The target is a BLUF domain-containing protein from Mucilaginibacter.

Target sequence: MEYLVYISTAKKLMGDDELLNLLQTARIKNFAHNVTGMLLYSEGTFIQALEGEKEDLYKIYNAIQLDSRHRNIVLMITGMVEERIFPKWSMAFASVNAGLLKNVEGFLNPANKNVASDNNHTAVIMLKTFAETNKLSLSFN

Starting nanobody, numbered sequentially along the chain: QLQLVESGGGLVQAGGSMRLSCAASRNIADSIMGWHRQAPGKQRELVAKILADVTNYADSVKGRFTISRDNTKNTVYLQMNSLKVEDTAVYYCAADDLNTGDEYWGQGTQVTVSS

Predicted complex (target, then binder):
Amino acid sequence: MEYLVYISTAKKLMGDDELLNLLQTARIKNFAHNVTGMLLYSEGTFIQALEGEKEDLYKIYNAIQLDSRHRNIVLMITGMVEERIFPKWSMAFASVNAGLLKNVEGFLNPANKNVASDNNHTAVIMLKTFAETNKLSLSFN
Amino acid sequence: QLQLVESGGGLVQAGGSMRLSCAASRNIADSIMGWHRQAPGKQRELVAKILADVTNYADSVKGRFTISRDNTKNTVYLQMNSLKVEDTAVYYCAADDLNTGDEYWGQGTQVTVSS
Repeated sequence: MEYLVYISTAKKLMGDDELLNLLQTARIKNFAHNVTGMLLYSEGTFIQALEGEKEDLYKIYNAIQLDSRHRNIVLMITGMVEERIFPKWSMAFASVNAGLLKNVEGFLNPANKNVASDNNHTAVIMLKTFAETNKLSLSFN
Repeated sequence: QLQLVESGGGLVQAGGSMRLSCAASRNIADSIMGWHRQAPGKQRELVAKILADVTNYADSVKGRFTISRDNTKNTVYLQMNSLKVEDTAVYYCAADDLNTGDEYWGQGTQVTVSS
């Protein structure tokens, strides 16, 4: 199966309610297409890793590119993966918004949860780097 | 904590039907709910899963099994029709909380299909 990582800019800063609505819609759509991944948001910037079968993955990614809530979408990497990096997650999510920071630590801490199956994978490293750079309180072992 | 309790298992003849129930101790609207099974000497496998109104099934059960839920009762169902001997297994209810990442499992219920 394939994976990709992209980065984008929100058209406006998003509050918790707007992010929750985005997340709920994305989870249902990803679930319907058997796509898994993780979305991070900080101060108007999104980074997302997605994985799935090629046809399904690119249906989801094409819909993301047409989404009016963000712009300046840059595909950072694509590749092949033998097993899902985020096998349980139609969309794992973390944000630096104050109301969500404690939940973020639970999501990305591999000692407490198996969010990512391979913490050394390039996609996970990109997500960790974004989180650290944007002051997300995350622990990766 | 979320507790899951399965019921409805038992003995059934091939070609028969059975409905499993999974009662949850709290609201399940924001969870992926699923049924897994483990036959003797085999690995546990996904049978069906549901999120909101969207369902996914293993190929071996498509057209025969239906997952559904009633959020007012915090209950998930697995309707199993046209049962085969190969469907004999312990069936587990599972929940994945989308907000915390926590995974919960029931104790399982035995389904035995006799020829």

Nothing here is measured in a lab; every structure and every effect on binding is a model's prediction.

## Round 1: Asp96

What verdict would you give aspartate 96 to phenylalanine, in the binder's CDR3 loop?

Prediction: Favourable; binding goes up.

Asp96 only grazes the target's Lys88, whereas Phe96 rests against both Lys88 and Trp89. Its ring plausibly suits the lysine's hydrocarbon stem and the aromatic tryptophan. Elsewhere, binder Asn99 gains a hydrogen bond to target Arg27, while binder Leu51 loses contact with target Ile28 and binder Asn56 loses its hydrogen bond to the target's Phe31 backbone. This variant becomes the running best.

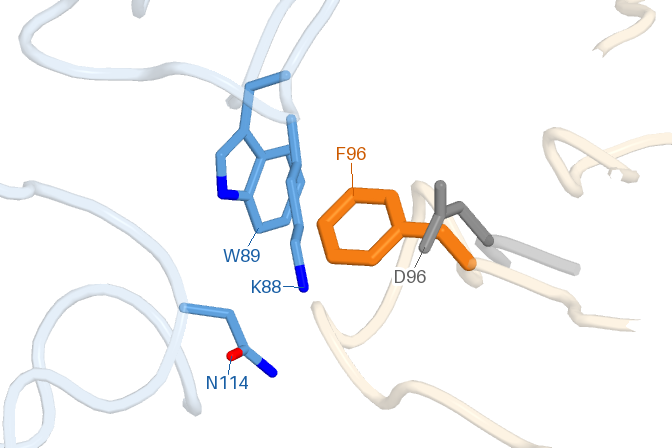
Aspartate 96 (gray) to phenylalanine (orange), with target Lys88, Trp89 and Asn114 in blue. Throughout, dashed lines are the polar contacts of just the one model drawn; the description keeps to bonds found in a majority of the models.

## Round 2: Phe96

Is binding worse or better with phenylalanine 96 to leucine?

Prediction: Much worse.

The model can no longer place the binder reliably. Leucine is hydrophobic too, so the fit against target Lys88 and Trp89 may depend on phenylalanine's broad, flat face. Phe96 stays.

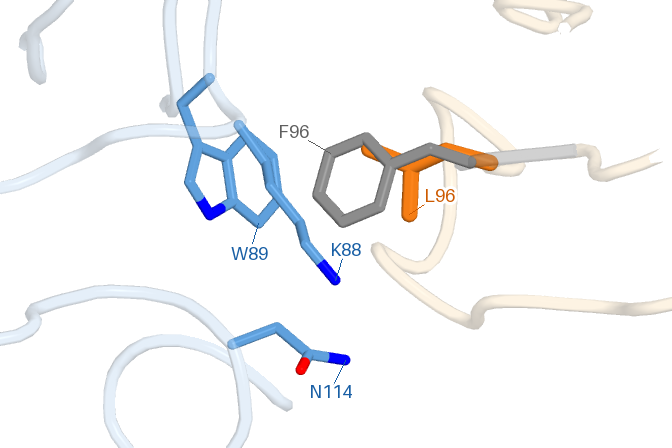
Phenylalanine 96 to leucine, overlaid on the earlier pose beside target Lys88 and Trp89.

## Round 3: Phe96

Which better describes the phenylalanine 96 to arginine variant: a stronger binder than the running best, or a weaker one?

Prediction: A far weaker one.

No dependable binding arrangement emerges. Arginine removes the ring and would bring a positive charge near target Lys88, a possible source of repulsion. The substitution is dropped.

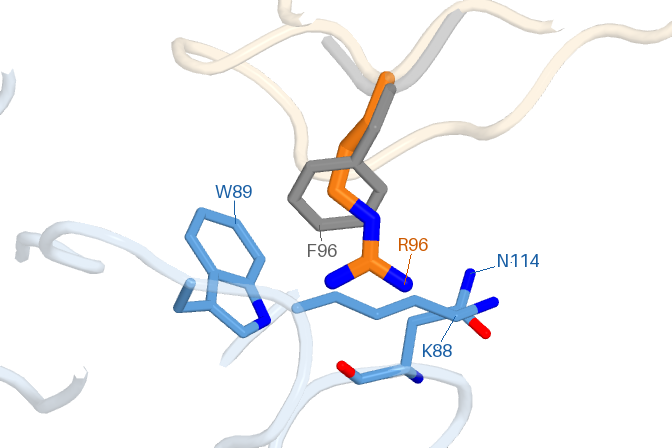
Phenylalanine 96 to arginine, overlaid on the earlier pose beside target Lys88 and Trp89.

## Round 4: Asn99

Suppose asparagine 99 to leucine is introduced into CDR3. What happens to binding?

Prediction: It probably weakens sharply.

Asn99 hydrogen-bonds to target Arg27, which leucine's side chain cannot do. That may explain the loss, though the variant's placement is too uncertain to tell. Asn99 remains.

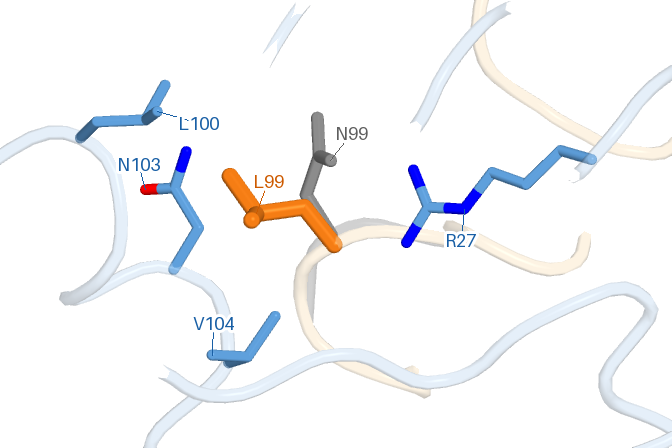
Asparagine 99 to leucine, overlaid on the earlier pose near target Arg27 and Asn103.

## Round 5: Asn99

Does the asparagine 99 to aspartate variant bind less well than the running best?

Prediction: Yes, far less well.

Aspartate could in principle turn the hydrogen bond with target Arg27 into a salt bridge, yet the model finds no convincing complex. The contacts don't explain this, and Asn99 is kept.

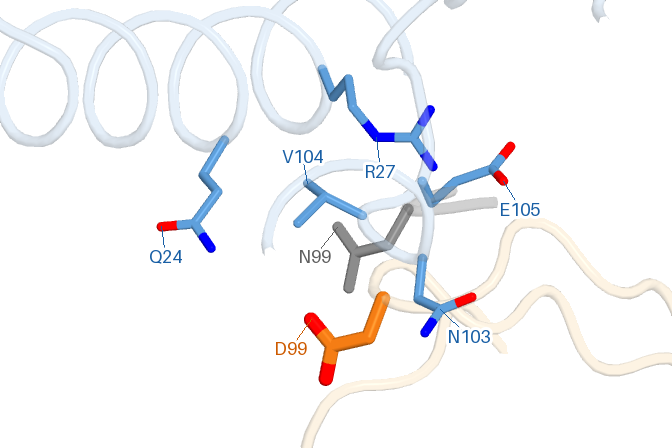
Asparagine 99 to aspartate, with target Gln24, Arg27, Asn103 and Glu105.

## Round 6: Phe96

How would phenylalanine 96 to tryptophan change the interaction with the target?

Prediction: It would greatly weaken it.

Tryptophan is still aromatic, but the binder's position becomes uncertain. Perhaps the double ring is too bulky for the space beside target Lys88 and Trp89. The running best is unchanged.

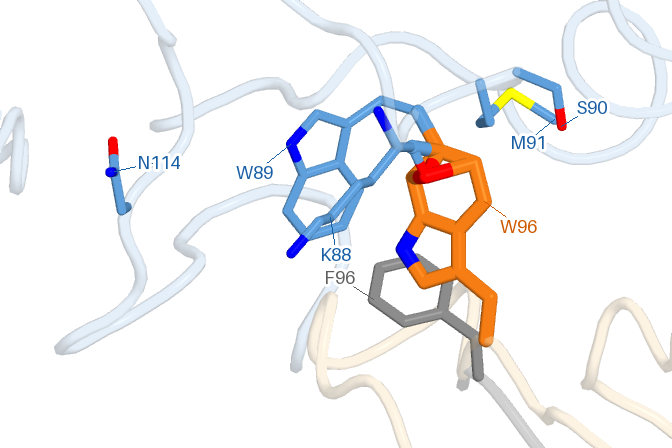
Phenylalanine 96 to tryptophan, with target Lys88, Trp89, Ser90 and Met91.

## Round 7: Thr100

What is your verdict on threonine 100 to histidine, in CDR3?

Prediction: Unfavourable; binding drops steeply.

Thr100 only brushes target Trp89, and the histidine variant has no trustworthy pose. So faint a contact doesn't account for the loss. Histidine is set aside.

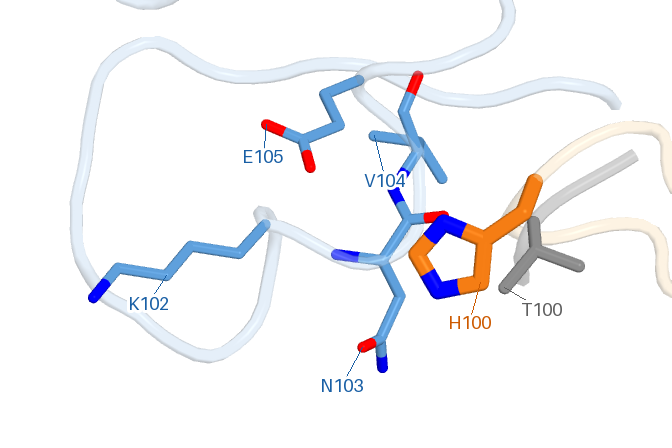
Threonine 100 to histidine, overlaid on the earlier pose near target Lys102, Asn103, Val104 and Glu105.

## Round 8: Leu98

Is binding worse or better with leucine 98 to glutamine, in CDR3?

Prediction: Much better.

Leu98 lies against target Arg27 and Trp89, with a backbone hydrogen bond to Arg27. Gln98 keeps the Arg27 contacts, packs against Ser90 in place of Trp89, and adds hydrogen bonds to the target backbone at Ser90 and Met91. Its amide probably satisfies polar groups that leucine cannot. Binder Leu51 also regains contact with target Ile28. Gln98 joins the running best.

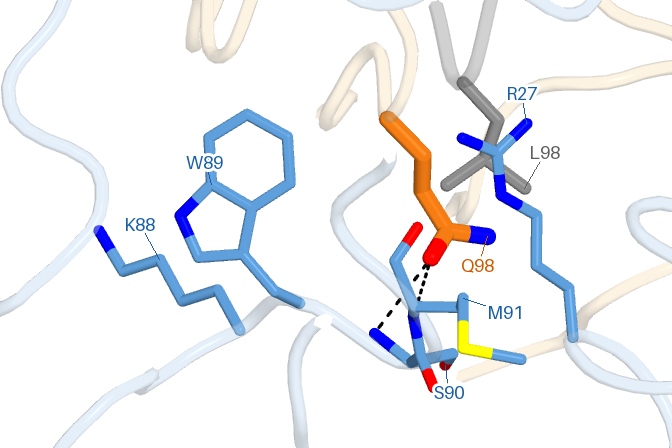
Leucine 98 to glutamine, with target Arg27, Trp89, Ser90 and Met91.

## Round 9: Asp30

Does aspartate 30 to tyrosine, in CDR1, make a stronger binder or a weaker one?

Prediction: Neither; it binds about equivalently.

Asp30 has no consistent contact with the target, while Tyr30 reaches target Gln24. An added contact need not bring a net gain, and Asp30 stays.

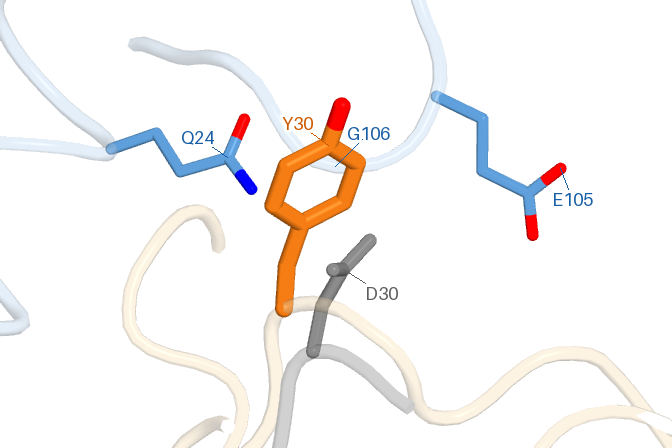
Aspartate 30 to tyrosine, with target Gln24, Glu105 and Gly106.

## Round 10: Asn56 and Thr100

Suppose asparagine 56 to lysine, in CDR2, and threonine 100 to tyrosine, in CDR3, are introduced together. What happens to binding?

Prediction: It likely improves.

Asn56 has no stable target contact at this stage. The longer Lys56 lies along target Phe31 and Ala32 and hydrogen-bonds to the Ala32 backbone. Tyr100, like the threonine it replaces, merely skims target Trp89 and Lys113. The new contacts belong to Lys56, but neither substitution is tested alone, so the credit cannot be assigned. Both are carried forward.

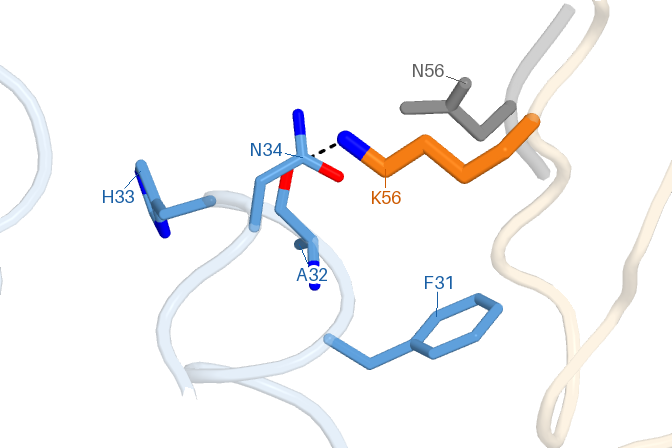
Asparagine 56 to lysine, with target Phe31, Ala32, His33 and Asn34.

## Round 11: Ile28

With isoleucine 28 to threonine in CDR1, does the nanobody bind less well than the running best?

Prediction: Yes, much less well.

Neither side chain touches the target consistently, but binder Gln98 loses its packing against target Ser90. The effect seems indirect, perhaps because the hydrophobic isoleucine helps hold the loops in shape. The binder keeps Ile28.

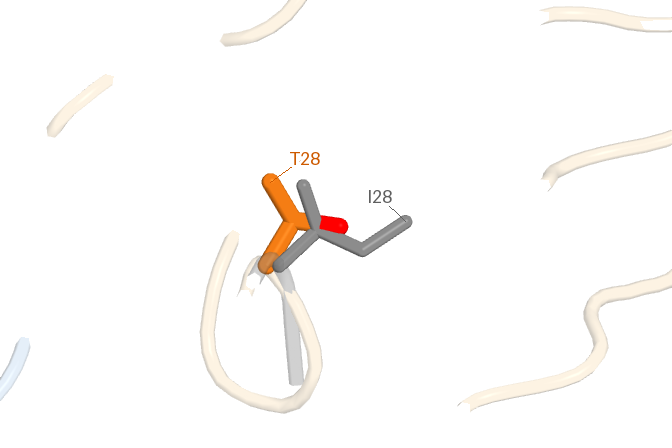
Isoleucine 28 to threonine, with the old binder overlaid on the new pose and no target residue near enough to draw.

## Round 12: Phe96

How would phenylalanine 96 to threonine change the interaction?

Prediction: It would weaken it severely.

The model cannot settle on a pose. Small, branched threonine probably cannot replace the ring's packing against target Lys88 and Trp89, so Phe96 is retained.

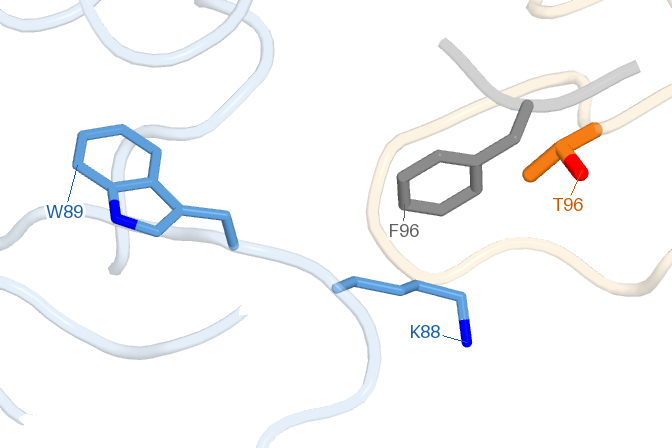
Phenylalanine 96 to threonine, with target Lys88 and Trp89.

## Round 13: Gln98

What verdict would you give glutamine 98 to leucine?

Prediction: Unfavourable; binding goes down a long way.

In the running best, Gln98 now packs against target Arg27, Trp89 and Ser90, keeps its earlier hydrogen bonds, and also bonds to the Ser90 side chain. Restoring leucine leaves no reliable complex, which supports the idea that the amide matters. Gln98 stays.

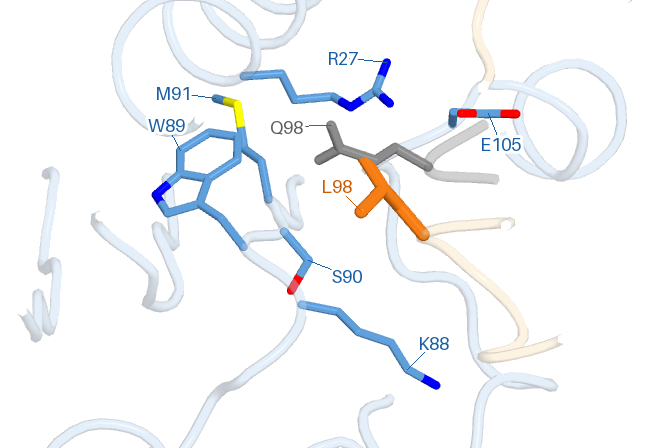
Glutamine 98 to leucine, with target Arg27, Trp89, Ser90 and Met91.

## Round 14: Asn99

Is binding worse or better with asparagine 99 to aspartate in the current running best?

Prediction: Neither; it is roughly unchanged.

The hydrogen bond to target Arg27 gives way to salt bridges with target Arg27 and Lys102, plus a backbone hydrogen bond to target Asn103. The cost of stripping water from these charges may offset the gains, and Asn99 is kept. The same substitution fares far worse in round 5, so the changes since made at binder positions 56, 98 and 100 appear to alter what is tolerated here.

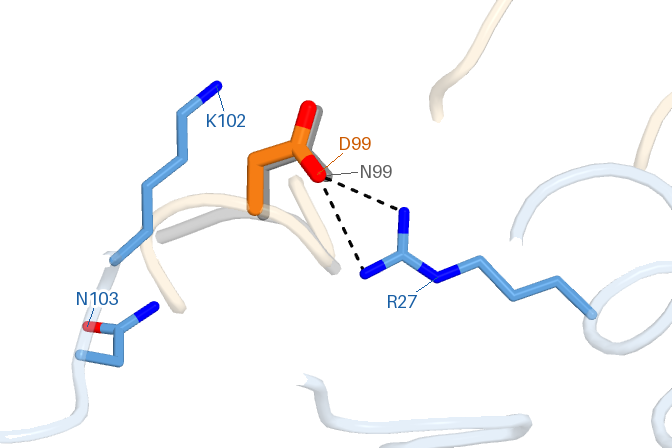
Asparagine 99 to aspartate, with target Arg27, Lys102 and Asn103.

## Round 15: Phe96

Which better describes the phenylalanine 96 to aspartate variant: a stronger binder or a weaker one?

Prediction: A weaker one.

Asp96 packs against target Lys88 and forms a salt bridge with it, but the Trp89 contact is gone. Binder Lys56 loses its hydrogen bond to the target's Ala32 backbone, and binder Gln98 loses its packing with target Trp89 and its bond to the Ser90 side chain. The salt bridge may explain why this loss is milder than for the other replacements of Phe96. The running best stands.

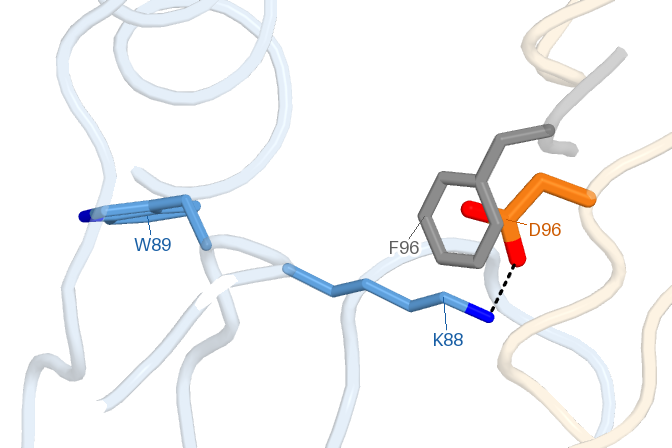
Phenylalanine 96 to aspartate, with target Lys88 and Trp89.

## Round 16: Ile28 and Ala52

Suppose the binder takes both isoleucine 28 to threonine, in CDR1, and alanine 52 to valine, in CDR2. What happens to binding?

Prediction: It probably weakens a great deal.

Val52 rests against the target's Ile28, as alanine does, and the binder's own position 28 still makes no lasting contact. Binder Gln98, however, loses its packing and side-chain hydrogen bond with target Ser90. Thr28 alone brings a large predicted loss in round 11, so valine's effect is unclear. Neither substitution is kept.

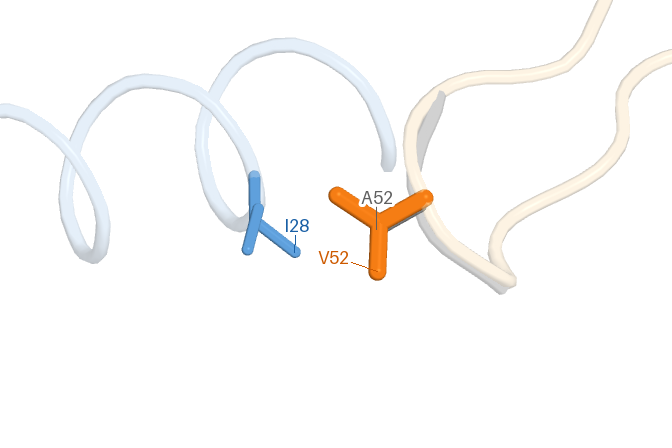
Alanine 52 to valine beside target Ile28, with the old binder overlaid on the new pose.

## What the predictions favour

The best design comes from round 10 and carries Lys56, Phe96, Gln98 and Tyr100. It is predicted to bind far better than the starting nanobody, with moderate confidence in the modelled interface.

Final sequence: QLQLVESGGGLVQAGGSMRLSCAASRNIADSIMGWHRQAPGKQRELVAKILADVTKYADSVKGRFTISRDNTKNTVYLQMNSLKVEDTAVYYCAAFDQNYGDEYWGQGTQVTVSS

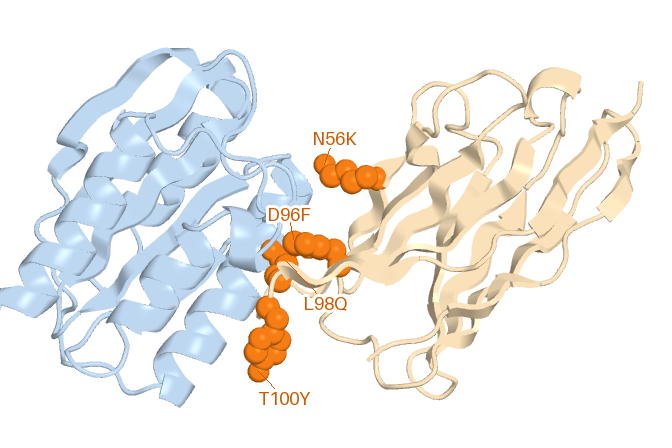
The final complex, with the target pale blue, the binder pale orange and the substituted side chains as orange spheres.

In CDR3, the predictions favour phenylalanine at 96, a medium-sized ring against target Lys88 and Trp89. At 98 they favour glutamine, which lies against target Arg27 and hydrogen-bonds to Ser90 and Met91. Position 99 suits a polar partner for target Arg27: asparagine, with aspartate a match only in the later design. Binder Glu103 pairs with target Lys88, though it is never varied.

The rest of the modelled interface centres on the target helix carrying Phe31. Binder Ile32, Lys49, Leu51, Val54 and Lys56 gather around that ring, suggesting a preference for hydrophobic side chains or long hydrocarbon stems, while binder Ala52 meets target Ile28. Lys56 also reaches the helix backbone, but its predicted benefit is seen only together with Tyr100.

The predictions argue against leucine, arginine, tryptophan, threonine or aspartate at binder position 96, leucine at 98 or 99, and histidine at 100. They also favour keeping the binder's Ile28 over threonine, even though it makes no regular contact with the target.